User: How can a small binder grip a mostly helical surface where greasy side chains sit among charged and polar ones? The target is the bacterial peptidoglycan-associated lipoprotein Pal: MAVERAEAEATVFENEDIYFEFDSIRLTPEAQELLTQKAKWLGENPNATVTIEGHCDSRGTNEYNLALGEGRAQSAKAFLVDLGVKMSRLTTISYGEERPLDPEQTEDAWAKNRRGHFVIEE

The starting binder, 66 residues long, is: SFVLDFRVPKDSPPLFRTDDGFVILLFEISDDTAEAVLYDKDGKKYEAEDVVAEDGDWVGTVTFDD

The two are predicted to dock like this:
Amino acid sequence: MAVERAEAEATVFENEDIYFEFDSIRLTPEAQELLTQKAKWLGENPNATVTIEGHCDSRGTNEYNLALGEGRAQSAKAFLVDLGVKMSRLTTISYGEERPLDPEQTEDAWAKNRRGHFVIEE
Amino acid sequence: SFVLDFRVPKDSPPLFRTDDGFVILLFEISDDTAEAVLYDKDGKKYEAEDVVAEDGDWVGTVTFDD
């Protein structure tokens, strides 16, 4: 019961991505709400560390999207730090356009790929 | 090694391309200091040195190895 709930909460944490508009590192209100919920989980799980992955759709150059993805991950990190999550618990990485959730060249696929993804490391 | 100097207004978007084709991402640390990373066209990452405020701009230097 308690172990199954903890595993379900961790799965939800990792599976709830935040999404970005085209060419933007700005956190939407929806992303801010999700990050607030993630900060609560991190407070309840003080030994957890997290890698924040920045991702982009396929438009633009690789190097631009590496920078854009890093900016997205850093925006999410800064928001969590402002909510009281210790900076040492949060690591950023950018995959740019290289790890699409959906590789199709459509607006629906691109919207899915403009995301921040969260990986629990412990 | 060689050096790239840059200057951008502090109210500019934090992500921009230089005339040389590099991409720079800025992070403000305080009113007077920032950090920056730069990506070349091959995706290689560099960190800027001494990004500071000067006359309403961010001013910084990126050093490249051979």

Model: It has to cover the nonpolar patches without burying polar groups unpartnered. All structures and outcomes here are computed, not measured. Binder L15, V23 and Y39 surround target A67, with L15 and V23 also touching target Y64. Binder L25 lies against target E70 and G71, while binder R17 and F27 reach polar residues on either side. Each round is compared with the template, the best design so far.

User: Is F27H/E35T a gain, a loss or neutral?

Model: A predicted gain, so it becomes the template. On the binder's third strand, H27 rests against target Q74 as F27 did, and its polar ring may suit that amide better. Position 35, on the fourth strand, has no lasting contact either way, but neither mutation is tested alone.

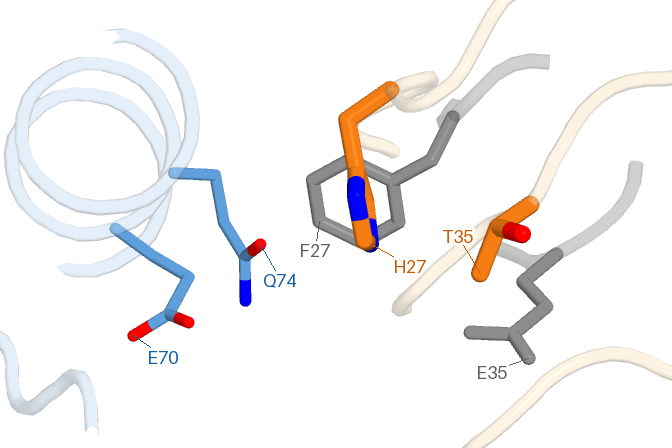
F27H/E35T near target E70 and Q74, with old side chains gray, new ones orange and target residues blue. These views use one predicted model apiece and draw its polar contacts as dashes; some don't hold up in repeat predictions, and the text doesn't count them.

User: Does V23T bind more poorly than the template?

Model: Yes, far more poorly by prediction, and it is dropped. From the third strand, V23 nestles against target E63, Y64 and A67, whereas the variant has no reliable placement. Threonine is nearly the same shape, so the likely cost is putting a hydroxyl into a nonpolar contact.

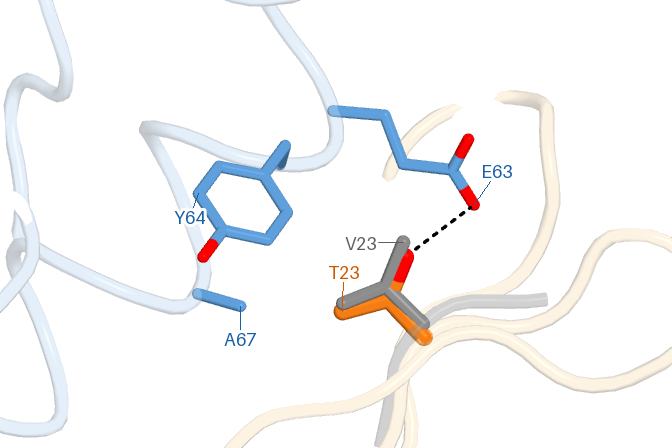
V23T beside target E63, Y64 and A67.

User: Is the binder improved by L15F/E28V/Y39H?

Model: It appears not; predicted binding worsens greatly and the template stays. Loop residue L15 covers target Y64, A67 and L68, fourth-strand Y39 meets L66 and A67, and loop residue E28 grazes M87. The variant finds no convincing pose. Crowding by phenylalanine or poorer coverage by histidine could each be responsible.

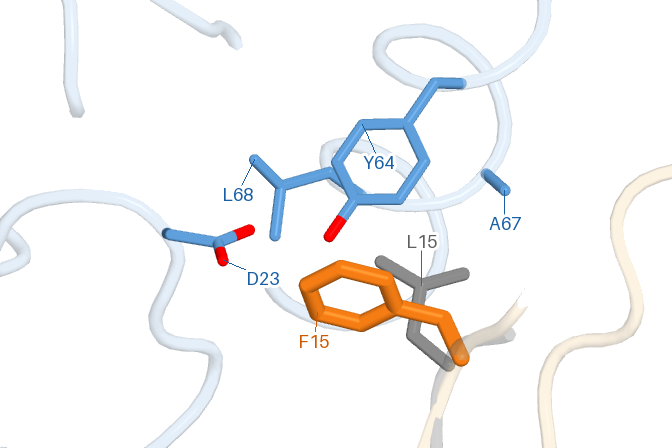
L15F laid onto the earlier pose, with target D23, Y64, A67 and L68.

User: How would you label P14D/D40S?

Model: A large predicted loss, and it is set aside. P14, in a loop, only brushes target I25, and D40, on the fourth strand, only brushes target E63. Such light contacts do not explain why the variant no longer docks convincingly.

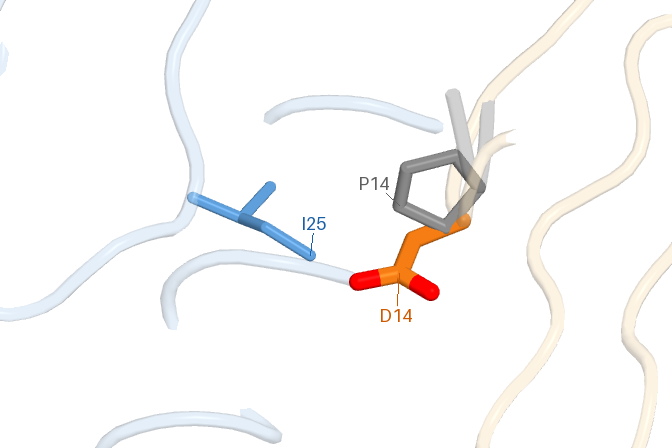
P14D next to target I25.

User: A colleague thinks L15Q/L25V/H27F weakens binding. Does it?

Model: The prediction agrees, so the template stands. The binder shifts: Q15 trades target L68 for E63, third-strand V25 touches A67 instead of E70 and G71, and F27 moves from Q74 to E70. Binder Y39 gains hydrogen bonds to target E70 and the S94 backbone, and V23 picks up L66. However, V23 leaves Y64 and A67, and R17 loses its hydrogen bond to target T61. The new polar contacts apparently cannot repay the disturbed packing.

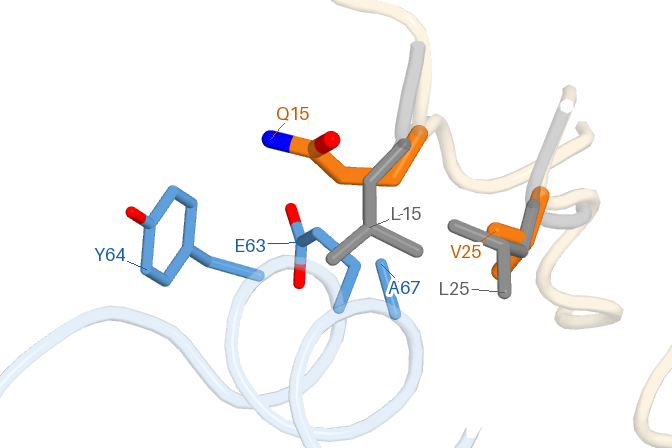
L15Q/L25V with the old binder laid onto the new pose, near target E63, Y64 and A67.

User: Does I24V/E28D/A48N improve the binder?

Model: It appears so; predicted binding strengthens and all three are kept. Strand positions 24 and 48 make no consistent target contact before or after, and the shorter D28 gives up a faint touch on target M87. The contacts leave this gain unexplained.

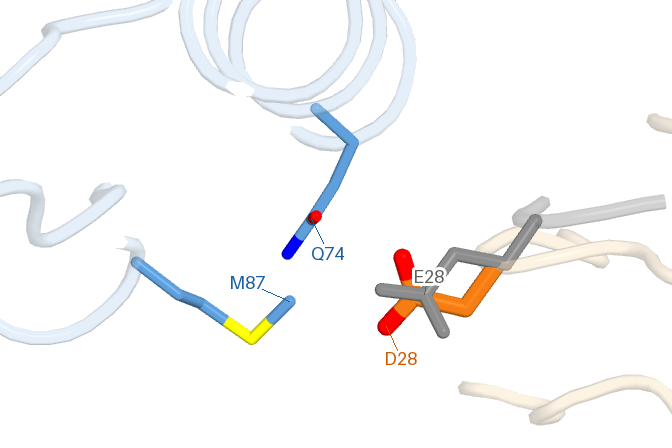
E28D with target Q74 and M87.

User: Gain, loss or neutral for L15V/R17Y/I29K/N48S?

Model: A large predicted loss, so none is kept. Valine shortens the side chain covering target Y64, A67 and L68. Tyrosine replaces second-strand R17, which hydrogen-bonds to target T61 and forms a salt bridge with E63. No dependable pose remains. Positions 29 and 48 lie off the interface, making the first two mutations the likelier causes.

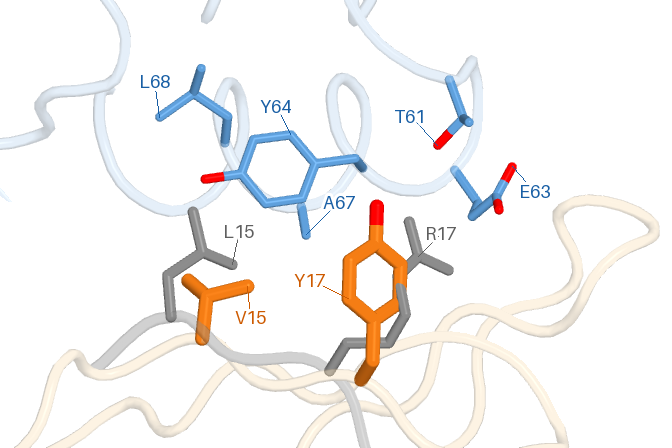
L15V/R17Y laid onto the earlier pose, with target T61, E63, Y64, A67 and L68.

User: Is Y39F a poorer binder than the template?

Model: Yes, it is predicted to be weaker and is dropped. F39 still lies on target L66 and A67 and also touches E70. The tyrosine hydroxyl may be more comfortable beside that carboxylate than a bare ring, though the template shows no hydrogen bond from it.

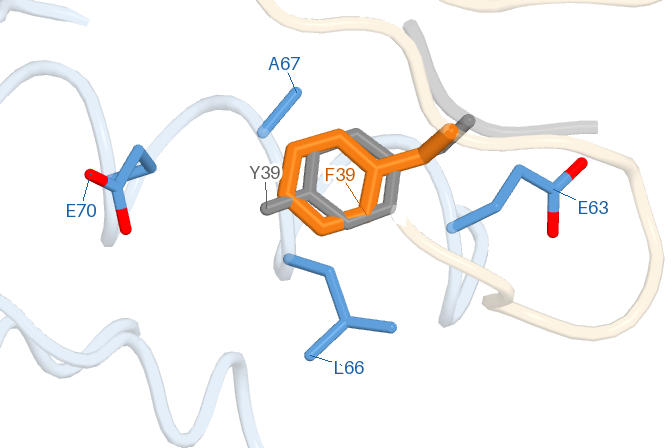
Y39F among target E63, L66, A67 and E70.

User: Does L15Y/H27F help?

Model: It appears not; predicted binding falls sharply and the template is unchanged. The variant cannot be placed with confidence. Tyrosine may be too bulky for the leucine's spot on target Y64, A67 and L68. Phenylalanine also cannot make the hydrogen bond that H27 now forms with target Q74.

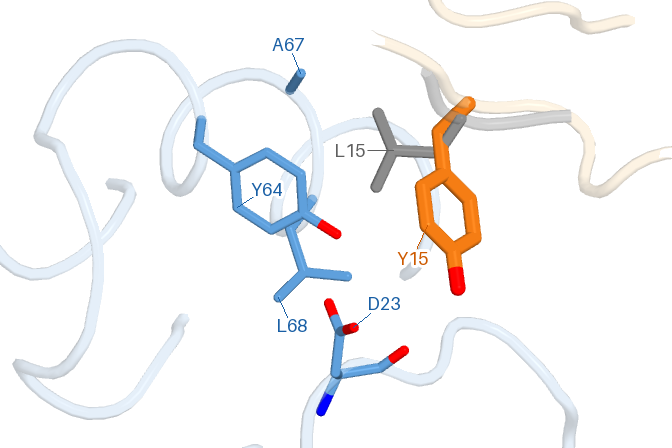
L15Y laid onto the earlier pose, with target D23, Y64, A67 and L68.

User: Which label fits H27Q?

Model: A large predicted loss, so histidine stays. Q27 still touches target Q74, but the hydrogen bond is gone. Polarity alone seems insufficient; the rigid ring may hold its nitrogen in place better than a flexible amide can.

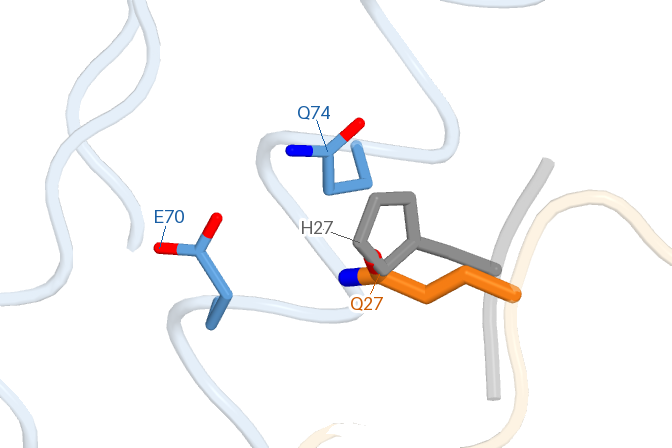
H27Q near target E70 and Q74.

User: Would my colleague be right to expect weaker binding from R17F?

Model: Yes, the predicted drop is large, and arginine is retained. F17 leans on target Y64 but gives up both the hydrogen bond to T61 and the salt bridge with E63. Nonpolar contact seems a poor substitute for charge pairing here.

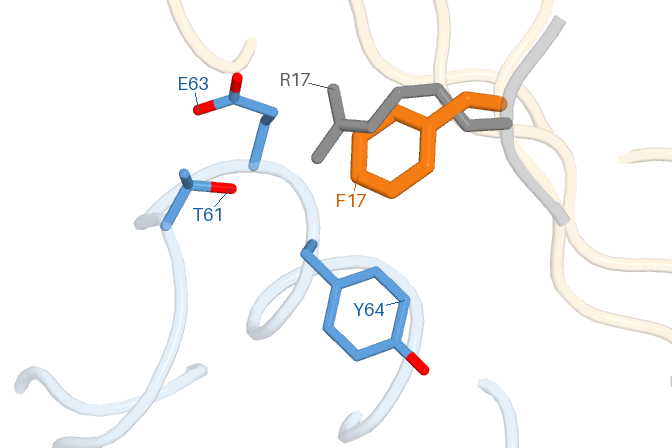
R17F with target T61, E63 and Y64.

User: Is the binder improved by V37T?

Model: It appears so; predicted binding improves, making this the template. Neither residue at this fourth-strand position holds a steady target contact in this round, and the hydrogen bond from binder H27 to target Q74 drops out. The contacts offer no reason for the gain.

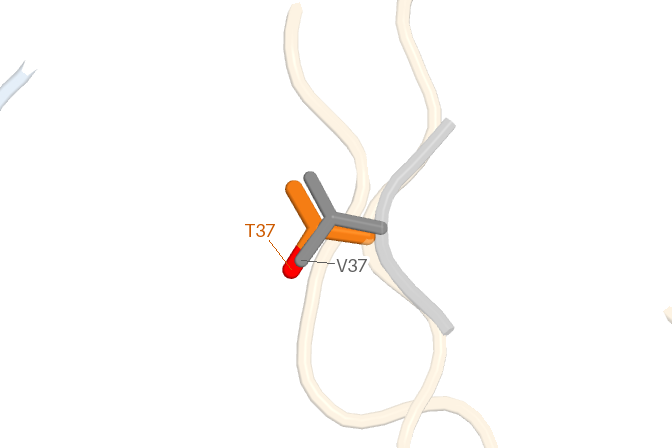
V37T, with no target residue close enough to be drawn.

User: How do you rate K10A/P14D/D40S/E47T?

Model: A predicted gain, and all four carry forward. D14 settles against target I25, which proline only skimmed, while S40 still just grazes target E63. Loop position 10 and fifth-strand position 47 stay clear of the target. P14D/D40S fared badly on an earlier template, so its effect seems to depend on the surrounding sequence.

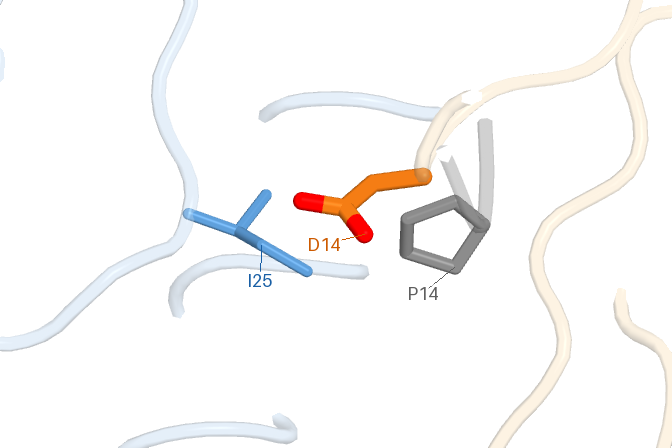
P14D beside target I25.

User: Does L15W/R17L/H27Q bind less well than the template?

Model: Yes, far less well by prediction, so it is discarded. No credible pose survives. Tryptophan may overfill the patch at target Y64, A67 and L68, and leucine cannot pair with E63. Glutamine replaces H27, whose hydrogen bond to target Q74 is back in this template. Any of these could contribute.

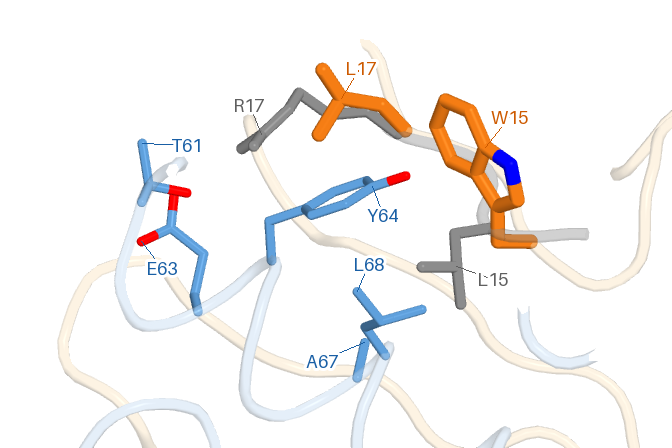
L15W/R17L laid onto the earlier pose, with target T61, E63, Y64, A67 and L68.

User: Is R17S/H27F/D28S an improvement?

Model: It appears not; predicted binding is much worse and the template holds. The variant's position on the target is uncertain. S17 lacks the reach and charge to serve target T61 and E63, and F27 cannot hydrogen-bond to Q74. Binder D28 only skims target Q74 and M87, so its replacement probably matters less.

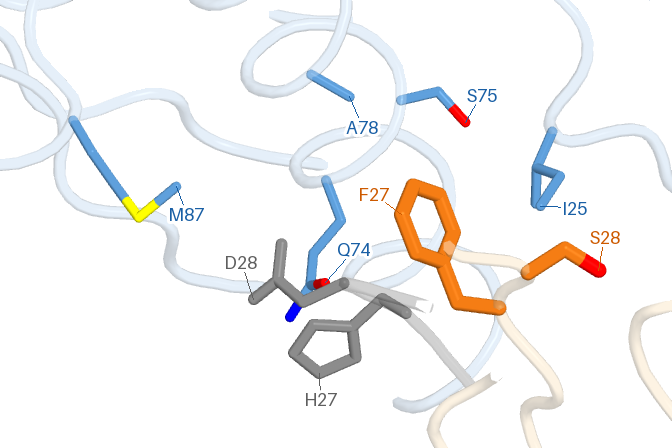
H27F/D28S with target I25, Q74, S75, A78 and M87.

User: Is D14P a gain, a loss or neutral?

Model: A predicted loss, so aspartate stays. Restoring proline reduces the packing on target I25 to a glancing touch. This isolates a benefit of D14 in this template, perhaps because a less constrained loop can approach more closely.

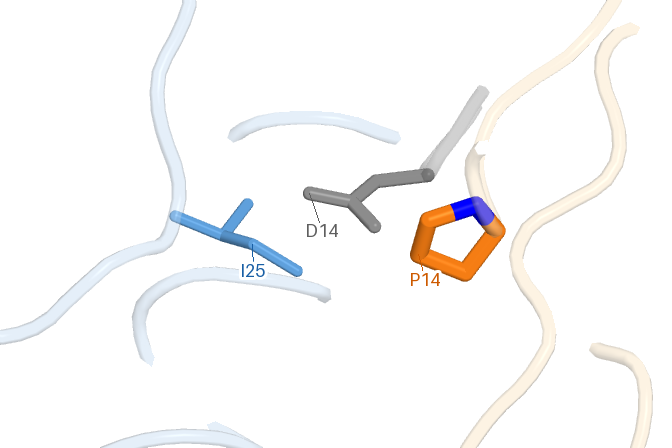
D14P next to target I25.

User: Which design is best overall?

Model: The one made by K10A/P14D/D40S/E47T, which also carries F27H/E35T, I24V/E28D/A48N and V37T. It has a confidently modelled interface and is predicted to bind far better than the start: SFVLDFRVPADSPDLFRTDDGFVVLLHDISDDTATATLYSKDGKKYTNEDVVAEDGDWVGTVTFDD

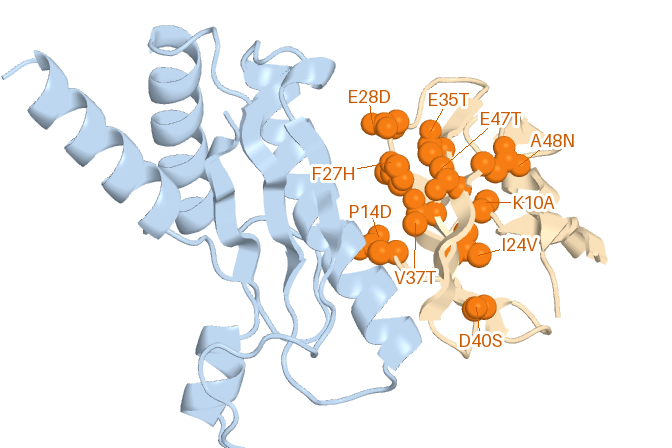
The final complex, with the target pale blue, the binder pale orange and side chains that differ from the start as orange spheres.

User: What does this target want from a binder?

Model: The predictions favor a nonpolar center with matched polar edges. Binder L15, V23 and Y39 cover target Y64, L66, A67 and L68, and L25 lies over E70 and G71. Valine is preferred to threonine at 23, and tyrosine to phenylalanine at 39. Leucine looks safest at 15 and 25, though those positions only changed alongside others.

At the edges, the predictions favor arginine at 17 for target T61 and E63, histidine at 27 for Q74 and, in the final sequence, aspartate at 14 against I25. In that design, binder T37 also touches target E70, and K45 forms a salt bridge with it.

They argue against a hydroxyl at 23, against losing the charge at 17 or the histidine at 27, and more tentatively against resizing 15. Every predicted gain leaves the central residues and R17 intact and changes the rim or positions outside the interface.